# Reshaping an antibody Fv against a Burkholderia protein

The starting design was an antibody Fv modelled against the putative membrane protein insertion efficiency factor of Burkholderia vietnamiensis.

Target: MKTVLIALLRFYKVAVSPMLGDRCRFYPSCSDYAREAIQYHGAARGTYLAVRRVCRCHPFSAGGIDLVPPPNSDIRARGEADARSHRL

Starting design: VH: QITLKESGPTLVKPTQTLTLTCTFSGFSLSASYVMVSWIRQPPGKALEWLASIDYNDGKFYNPSLKSRLTVTKDTSKNQVVLTMTNMDPVDTATYYCARVETTEFAYWGQGTLVTVSS VL: DIQMTQSPSSLSTSVGDRVTITCRASQDIYDVLAWYQQKPGKAPKLLIYDASSLPSGVASRFSGSGSGTDFTFTISSLQPEDVATYFCQQGASDSWTFGQGTKLEIK

Binder residues are marked HC (heavy chain) or LC (light chain), and unmarked residues are the target's. Numbering is sequential along each chain.

The Fv sat across a long target loop. HC M35, HC F60 and LC W96 gathered around I65, while HC T102 formed a backbone hydrogen bond with L67. HC D54 hydrogen-bonded to Y27, and HC Y33 lay against Y40, P70 and P71. All structures and binding changes here came from computation, not measurement.

## The loop around I65 and its flanks

The first mutant was LC Y30G + A92G + W96F. LC Y30 had rested on R56 and LC W96 on I65, while LC A92 grazed R56, A62 and G63. The variant was predicted to leave the Fv about as able to bind, so the start remained the baseline. Its pose was too uncertain to interpret.

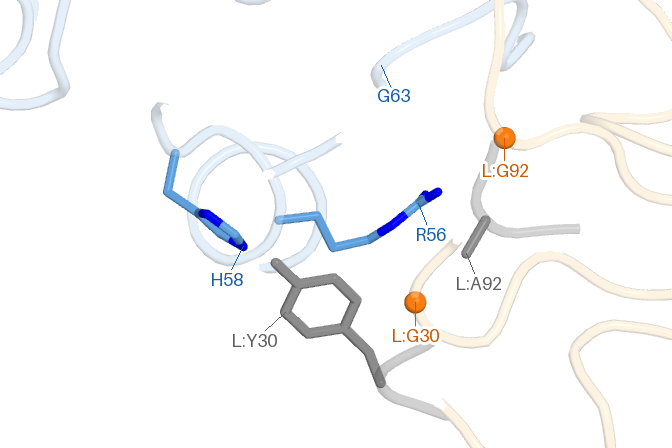
LC A92G and Y30G near target R56, H58 and G63, with old side chains gray, new ones orange and target residues blue. Only one of the repeated predictions is pictured each time, with dashes for its possible hydrogen bonds; the discussion ignores those that don't recur across predictions.

HC S32G + E104R replaced a serine hydrogen-bonded to E36 and Y40 and a glutamate paired with R78. This mutant was modelled as a roughly equal binder and was set aside. Those bonds disappeared, but the pose shifted and HC Y55 bonded to E36, perhaps compensating.

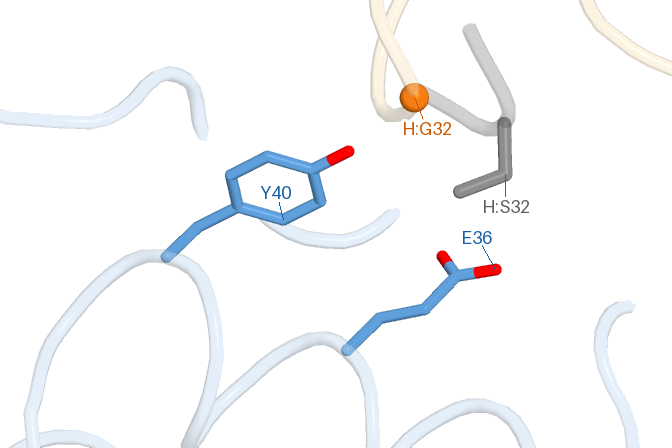
HC S32G beside target E36 and Y40.

In HC F60L + HC E101T + LC S93H, the phenylalanine had contacted Y27 and I65, the glutamate P70, R76 and A77, and the serine, faintly, G63 to I65. Checked in silico, it looked like a downgrade and was dropped. No reliable pose emerged to explain why.

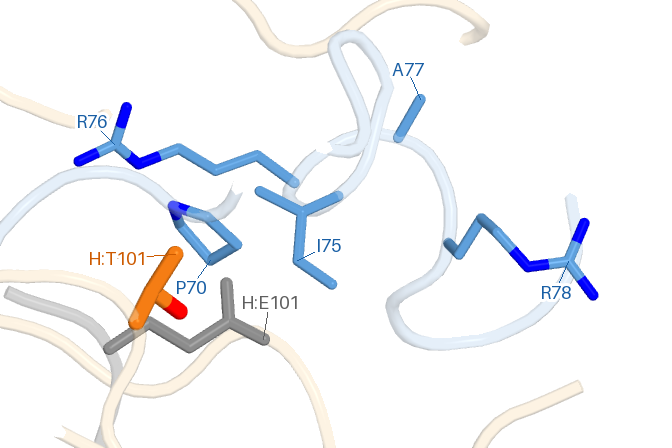
HC E101T with target P70, R76 and A77.

LC Y30D + D94L changed the tyrosine on R56 and an aspartate skimming G63 and G64. Computed binding was slightly tighter, making this the baseline. LC D30 found no lasting partner, while LC L94 settled against G64 and I65. Leucine plausibly suited that nonpolar surface, though neither replacement was tested alone.

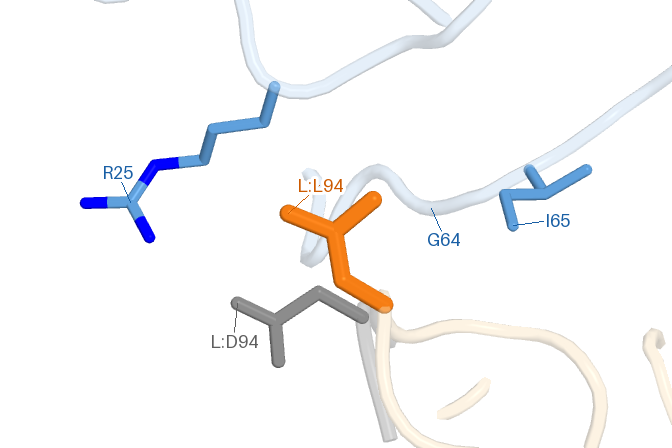
LC D94L near target R25, G64 and I65, with the old binder overlaid on the new pose.

HC T103S removed a methyl group from a residue resting on D66. Introduced alone, it improved predicted binding and was kept. The serine hydrogen-bonded to the I65 backbone, suggesting that the smaller side chain could position its hydroxyl better.

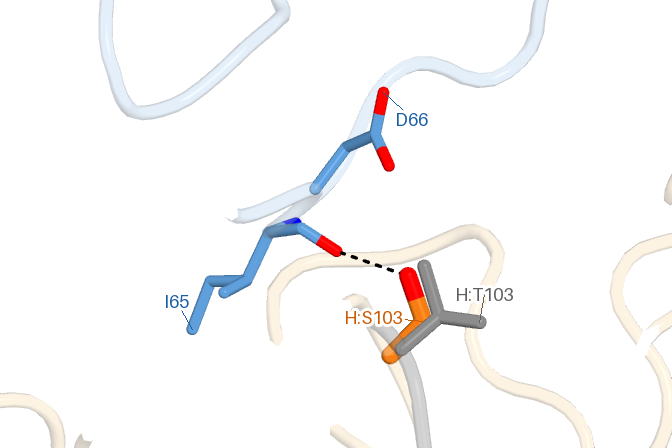
HC T103S beside target I65 and D66.

## The helix at Y40 and the neighboring loop

HC Y33A + LC L94N + LC W96F altered the tyrosine on Y40, P70 and P71, the leucine on G64 and I65, and the tryptophan on I65. The mutant was expected to be less able to bind and was discarded. HC A33 retained only Y40, LC N94 made glancing contact, and LC F96 still met I65. Lost nonpolar packing was a likely cause.

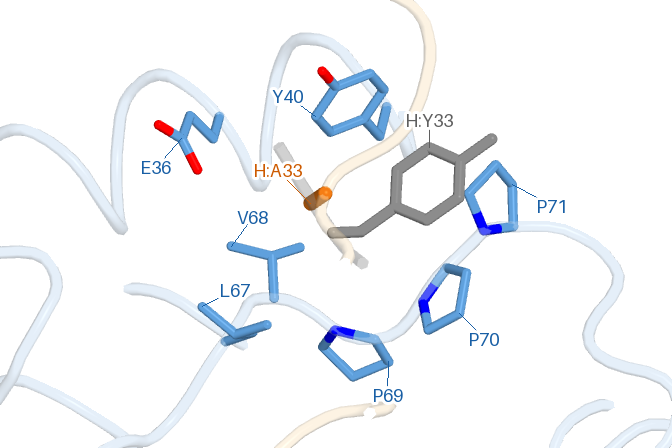
HC Y33A with target Y40, P70 and P71.

HC N56K + LC G91A replaced an asparagine with no stable partner and a glycine brushing I65. It was modelled as a weaker binder than the baseline, which stood. LC A91 gained a backbone bond to I65, but HC K56 only grazed Y27 and D32. HC S32 lost its bond to E36 and LC L94 its packing on I65, possibly outweighing the gains.

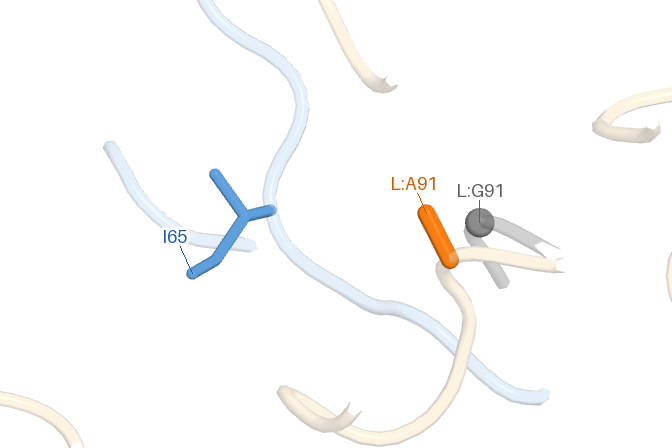
LC G91A beside target I65.

In HC A31V + LC P55A + LC W96F, the alanine had scarcely reached Y40, the proline lay on I75, and the tryptophan on I65. In silico, this looked like a slight upgrade, and all three were carried forward. HC V31 packed against Y40, LC A55 skimmed I75 and R78, and LC F96 held I65. Better coverage of the Y40 ring may have contributed.

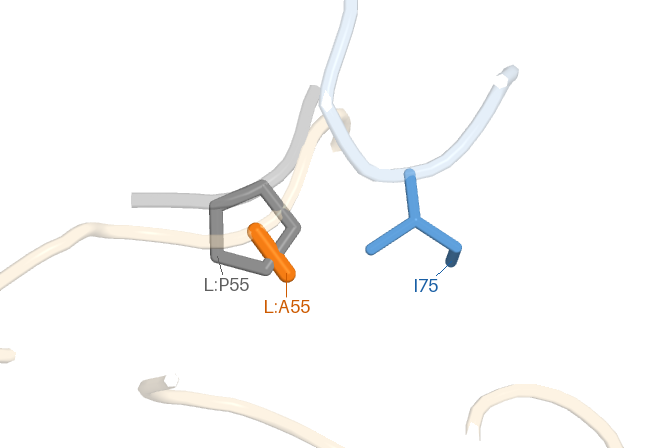
LC P55A beside target I75.

HC E101H + LC I29F changed a glutamate on P70 and an isoleucine just touching A62. Computed binding was weaker, and neither was kept. HC H101 added contacts with A77 and E80, while LC F29 remained marginal. HC S32 lost its backbone bond to Y40 and HC T102 its packing on P69, which may have mattered more.

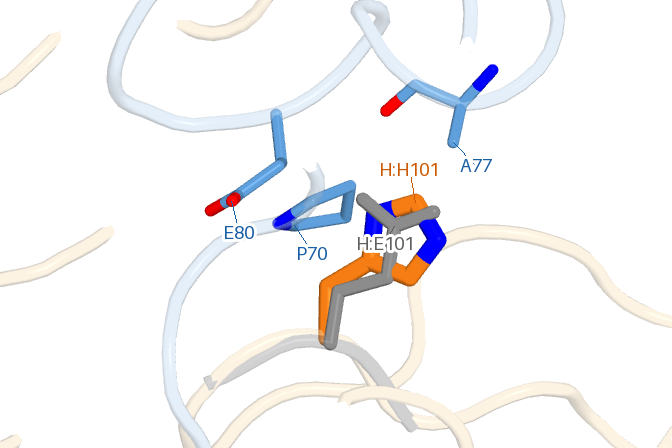
HC E101H with target P70, A77 and E80, the old binder superimposed on the new pose.

HC S32G + HC N56K + LC A92G replaced the serine bonded to E36 and Y40, the unengaged asparagine, and an alanine grazing A62 to G64. Together they improved predicted binding and became the baseline. HC G32 kept the backbone bond to Y40, HC Y55 took up E36, and LC G92 stayed peripheral. HC K56 formed a salt bridge with target D32. The earlier lysine mutant had lacked this bridge, so any benefit probably depended on context.

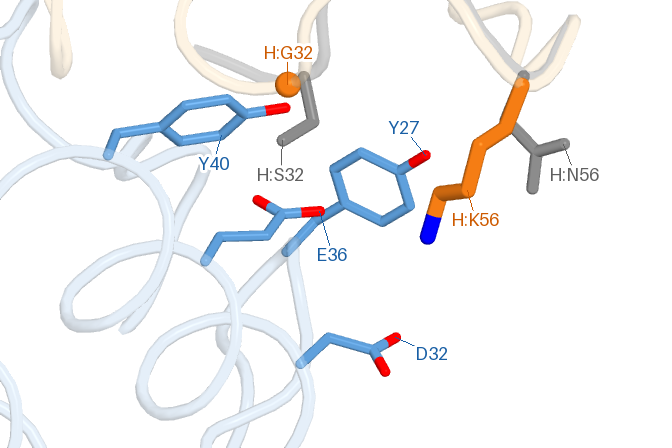
HC S32G and N56K with target Y27, D32, E36 and Y40.

## The L67 backbone and the target's tail

HC T102M + LC A55M changed the threonine on L67 and P69 and an alanine by then without steady contact. The Fv was predicted to be slightly better able to bind, and both were adopted. HC M102 preserved the threonine's contacts and reached R84, while LC M55 met A83 and R84. Longer, flexible side chains may have helped engage the tail.

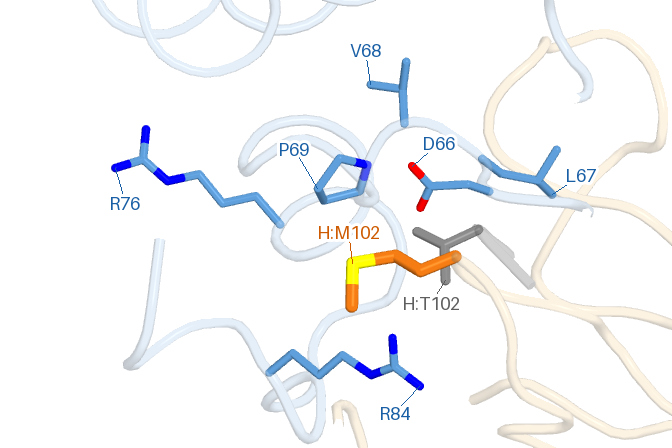
HC T102M with target L67, P69 and R84.

HC M102E + LC G92L replaced the methionine on L67, P69 and R84 and the glycine skirting A62 to G64. This mutant was modelled as a far weaker binder and was rejected. The pose moved, HC E102 lost R84, and LC L92 pressed against F26 and G63. HC R99 came close to the likewise positive R76. Repulsion or crowding could have contributed, but the replacements' effects could not be separated.

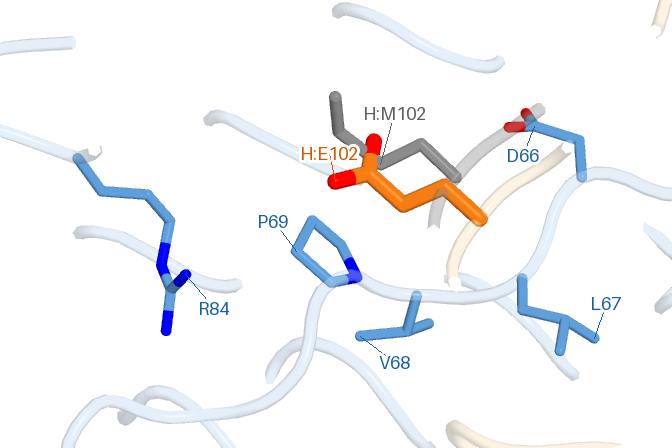
HC M102E with target L67, P69 and R84.

HC G58V + HC M102T + LC G91A changed the same methionine and glycines lightly touching Y27 and I65, respectively. Checked in silico, it looked like a slight upgrade and became the baseline. In a shifted pose, HC V58 and LC L94 lay against Y27, and LC A91 bonded to the I65 backbone. HC T102 kept L67 and P69, so gains elsewhere may have offset losing R84.

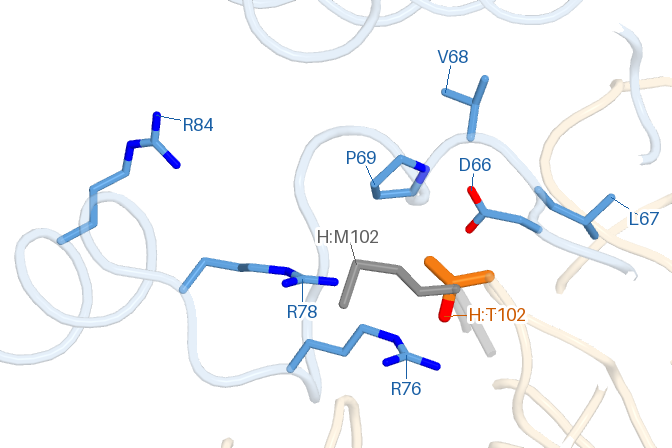
HC M102T with target L67, P69, R78 and R84.

## The Y27 patch and the interface rim

In HC F60L + HC S103T + LC M55A, the phenylalanine had spanned Y27 and I65, the serine bonded to I65, and the methionine grazed A77. Computed binding was weaker, leaving the baseline unchanged. HC L60 lost Y27, and LC A55 made only faint contacts. HC T103 traded the hydrogen bond for packing on D66, consistent with the earlier preference for serine.

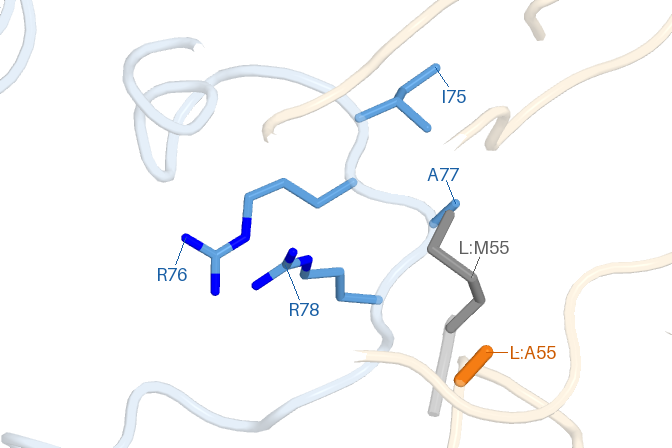
LC M55A near target I75 to R78.

HC E104W + LC M55Y + LC L94Y replaced a glutamate now lacking a partner, the methionine near A77, and the leucine on Y27 and G64. These slightly impaired predicted binding and were dropped. LC Y55 reached D82 and A83, LC Y94 bonded to the R25 and F26 backbones, and HC W104 brushed R84. However, HC M35 left I65 and LC Y49 left R78, so the added bulk may have disturbed existing packing.

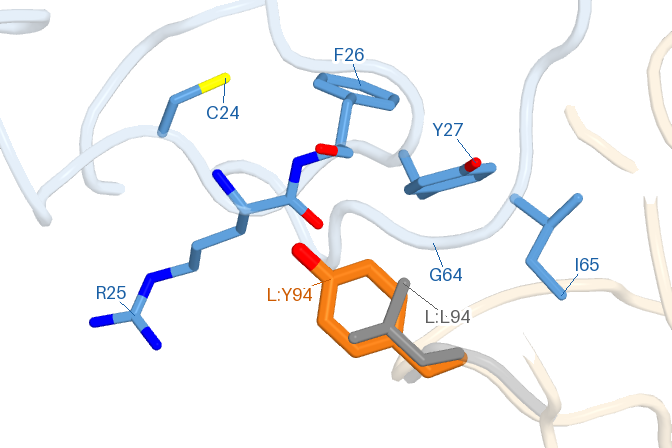
LC L94Y with target R25, F26, Y27 and G64.

LC M55A alone shortened the methionine that grazed A77. The mutant was expected to be less able to bind, so methionine stayed. The alanine skimmed I75, while HC V31 lost Y40, LC Y49 lost R78 and LC L94 lost Y27. The weak local contacts did not explain the result, which suggested an indirect effect.

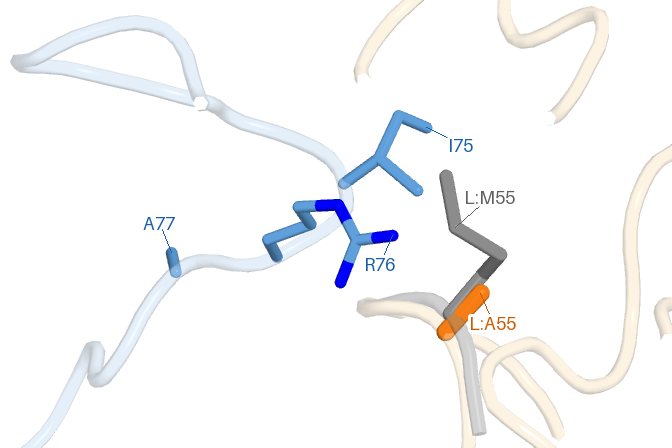
LC M55A near target I75, R76 and A77.

HC S103T + LC A91S + LC L94G changed both residues bonded to the I65 backbone and the leucine on Y27 and G64. It was modelled as a slightly weaker binder and was not retained. HC T103 again lacked the hydrogen bond, and LC G94 hardly reached the target. LC S91 added a bond to I65, perhaps softening those losses.

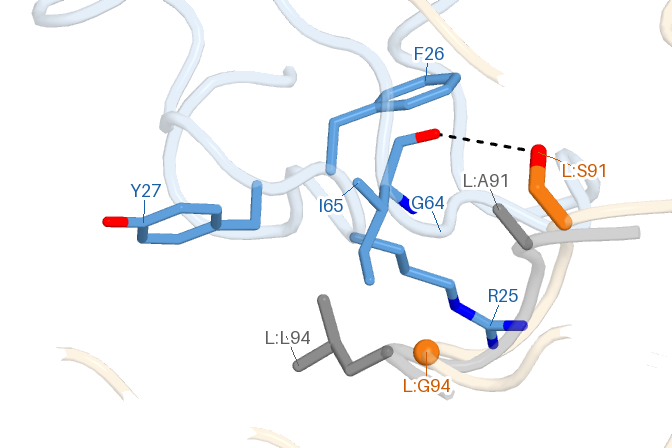
LC A91S and L94G with target Y27, G64 and I65.

HC S30T + V31T + E104R replaced the valine on Y40 and two residues without steady contacts. In silico it looked like a wash, and the baseline stood. HC T31 only brushed Y40 and the others remained unengaged, suggesting some tolerance at these positions.

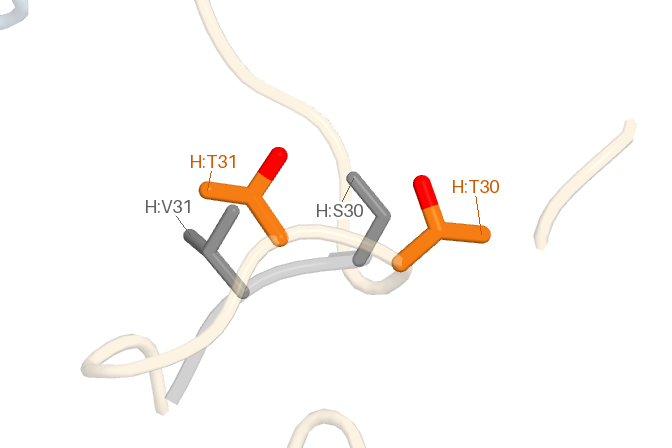
HC V31T and S30T, with the old binder overlaid on the new pose and no target residue near enough to draw.

## The whole interface

The best design was the baseline established by HC G58V + HC M102T + LC G91A. It was predicted to bind far better than the start, with moderate confidence in its modelled interface. Altogether it carried HC A31V + S32G + N56K + G58V + T103S and LC Y30D + P55M + G91A + A92G + D94L + W96F.

Final design: VH: QITLKESGPTLVKPTQTLTLTCTFSGFSLSVGYVMVSWIRQPPGKALEWLASIDYKDVKFYNPSLKSRLTVTKDTSKNQVVLTMTNMDPVDTATYYCARVETSEFAYWGQGTLVTVSS VL: DIQMTQSPSSLSTSVGDRVTITCRASQDIDDVLAWYQQKPGKAPKLLIYDASSLMSGVASRFSGSGSGTDFTFTISSLQPEDVATYFCQQAGSLSFTFGQGTKLEIK

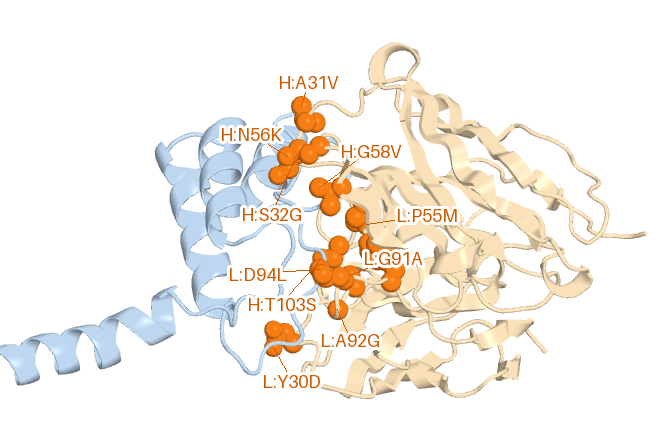
The final complex, with the target pale blue, the binder pale orange and side chains that differ from the start as orange spheres.

The predictions favored a binder that hydrogen-bonded to the target loop's backbone, through HC T102 at L67 and through HC S103 and LC A91 at I65. Around those bonds, they favored nonpolar side chains covering Y27, I65 and L67: HC M35, V58, F60 and V100, with LC L94 and F96. Along the helix, the preferred design had aromatic HC Y33 linking Y40 to the prolines, and positive HC K56 facing target D32.

Only two preferences were isolated: serine over threonine at HC 103, and methionine over alanine at LC 55. Combined mutants argued more tentatively against shrinking HC Y33 or HC F60, against replacing HC E101 or LC L94, and especially against pairing glutamate at HC 102 with leucine at LC 92. Extra rim contacts tended not to improve predicted binding when central contacts were lost.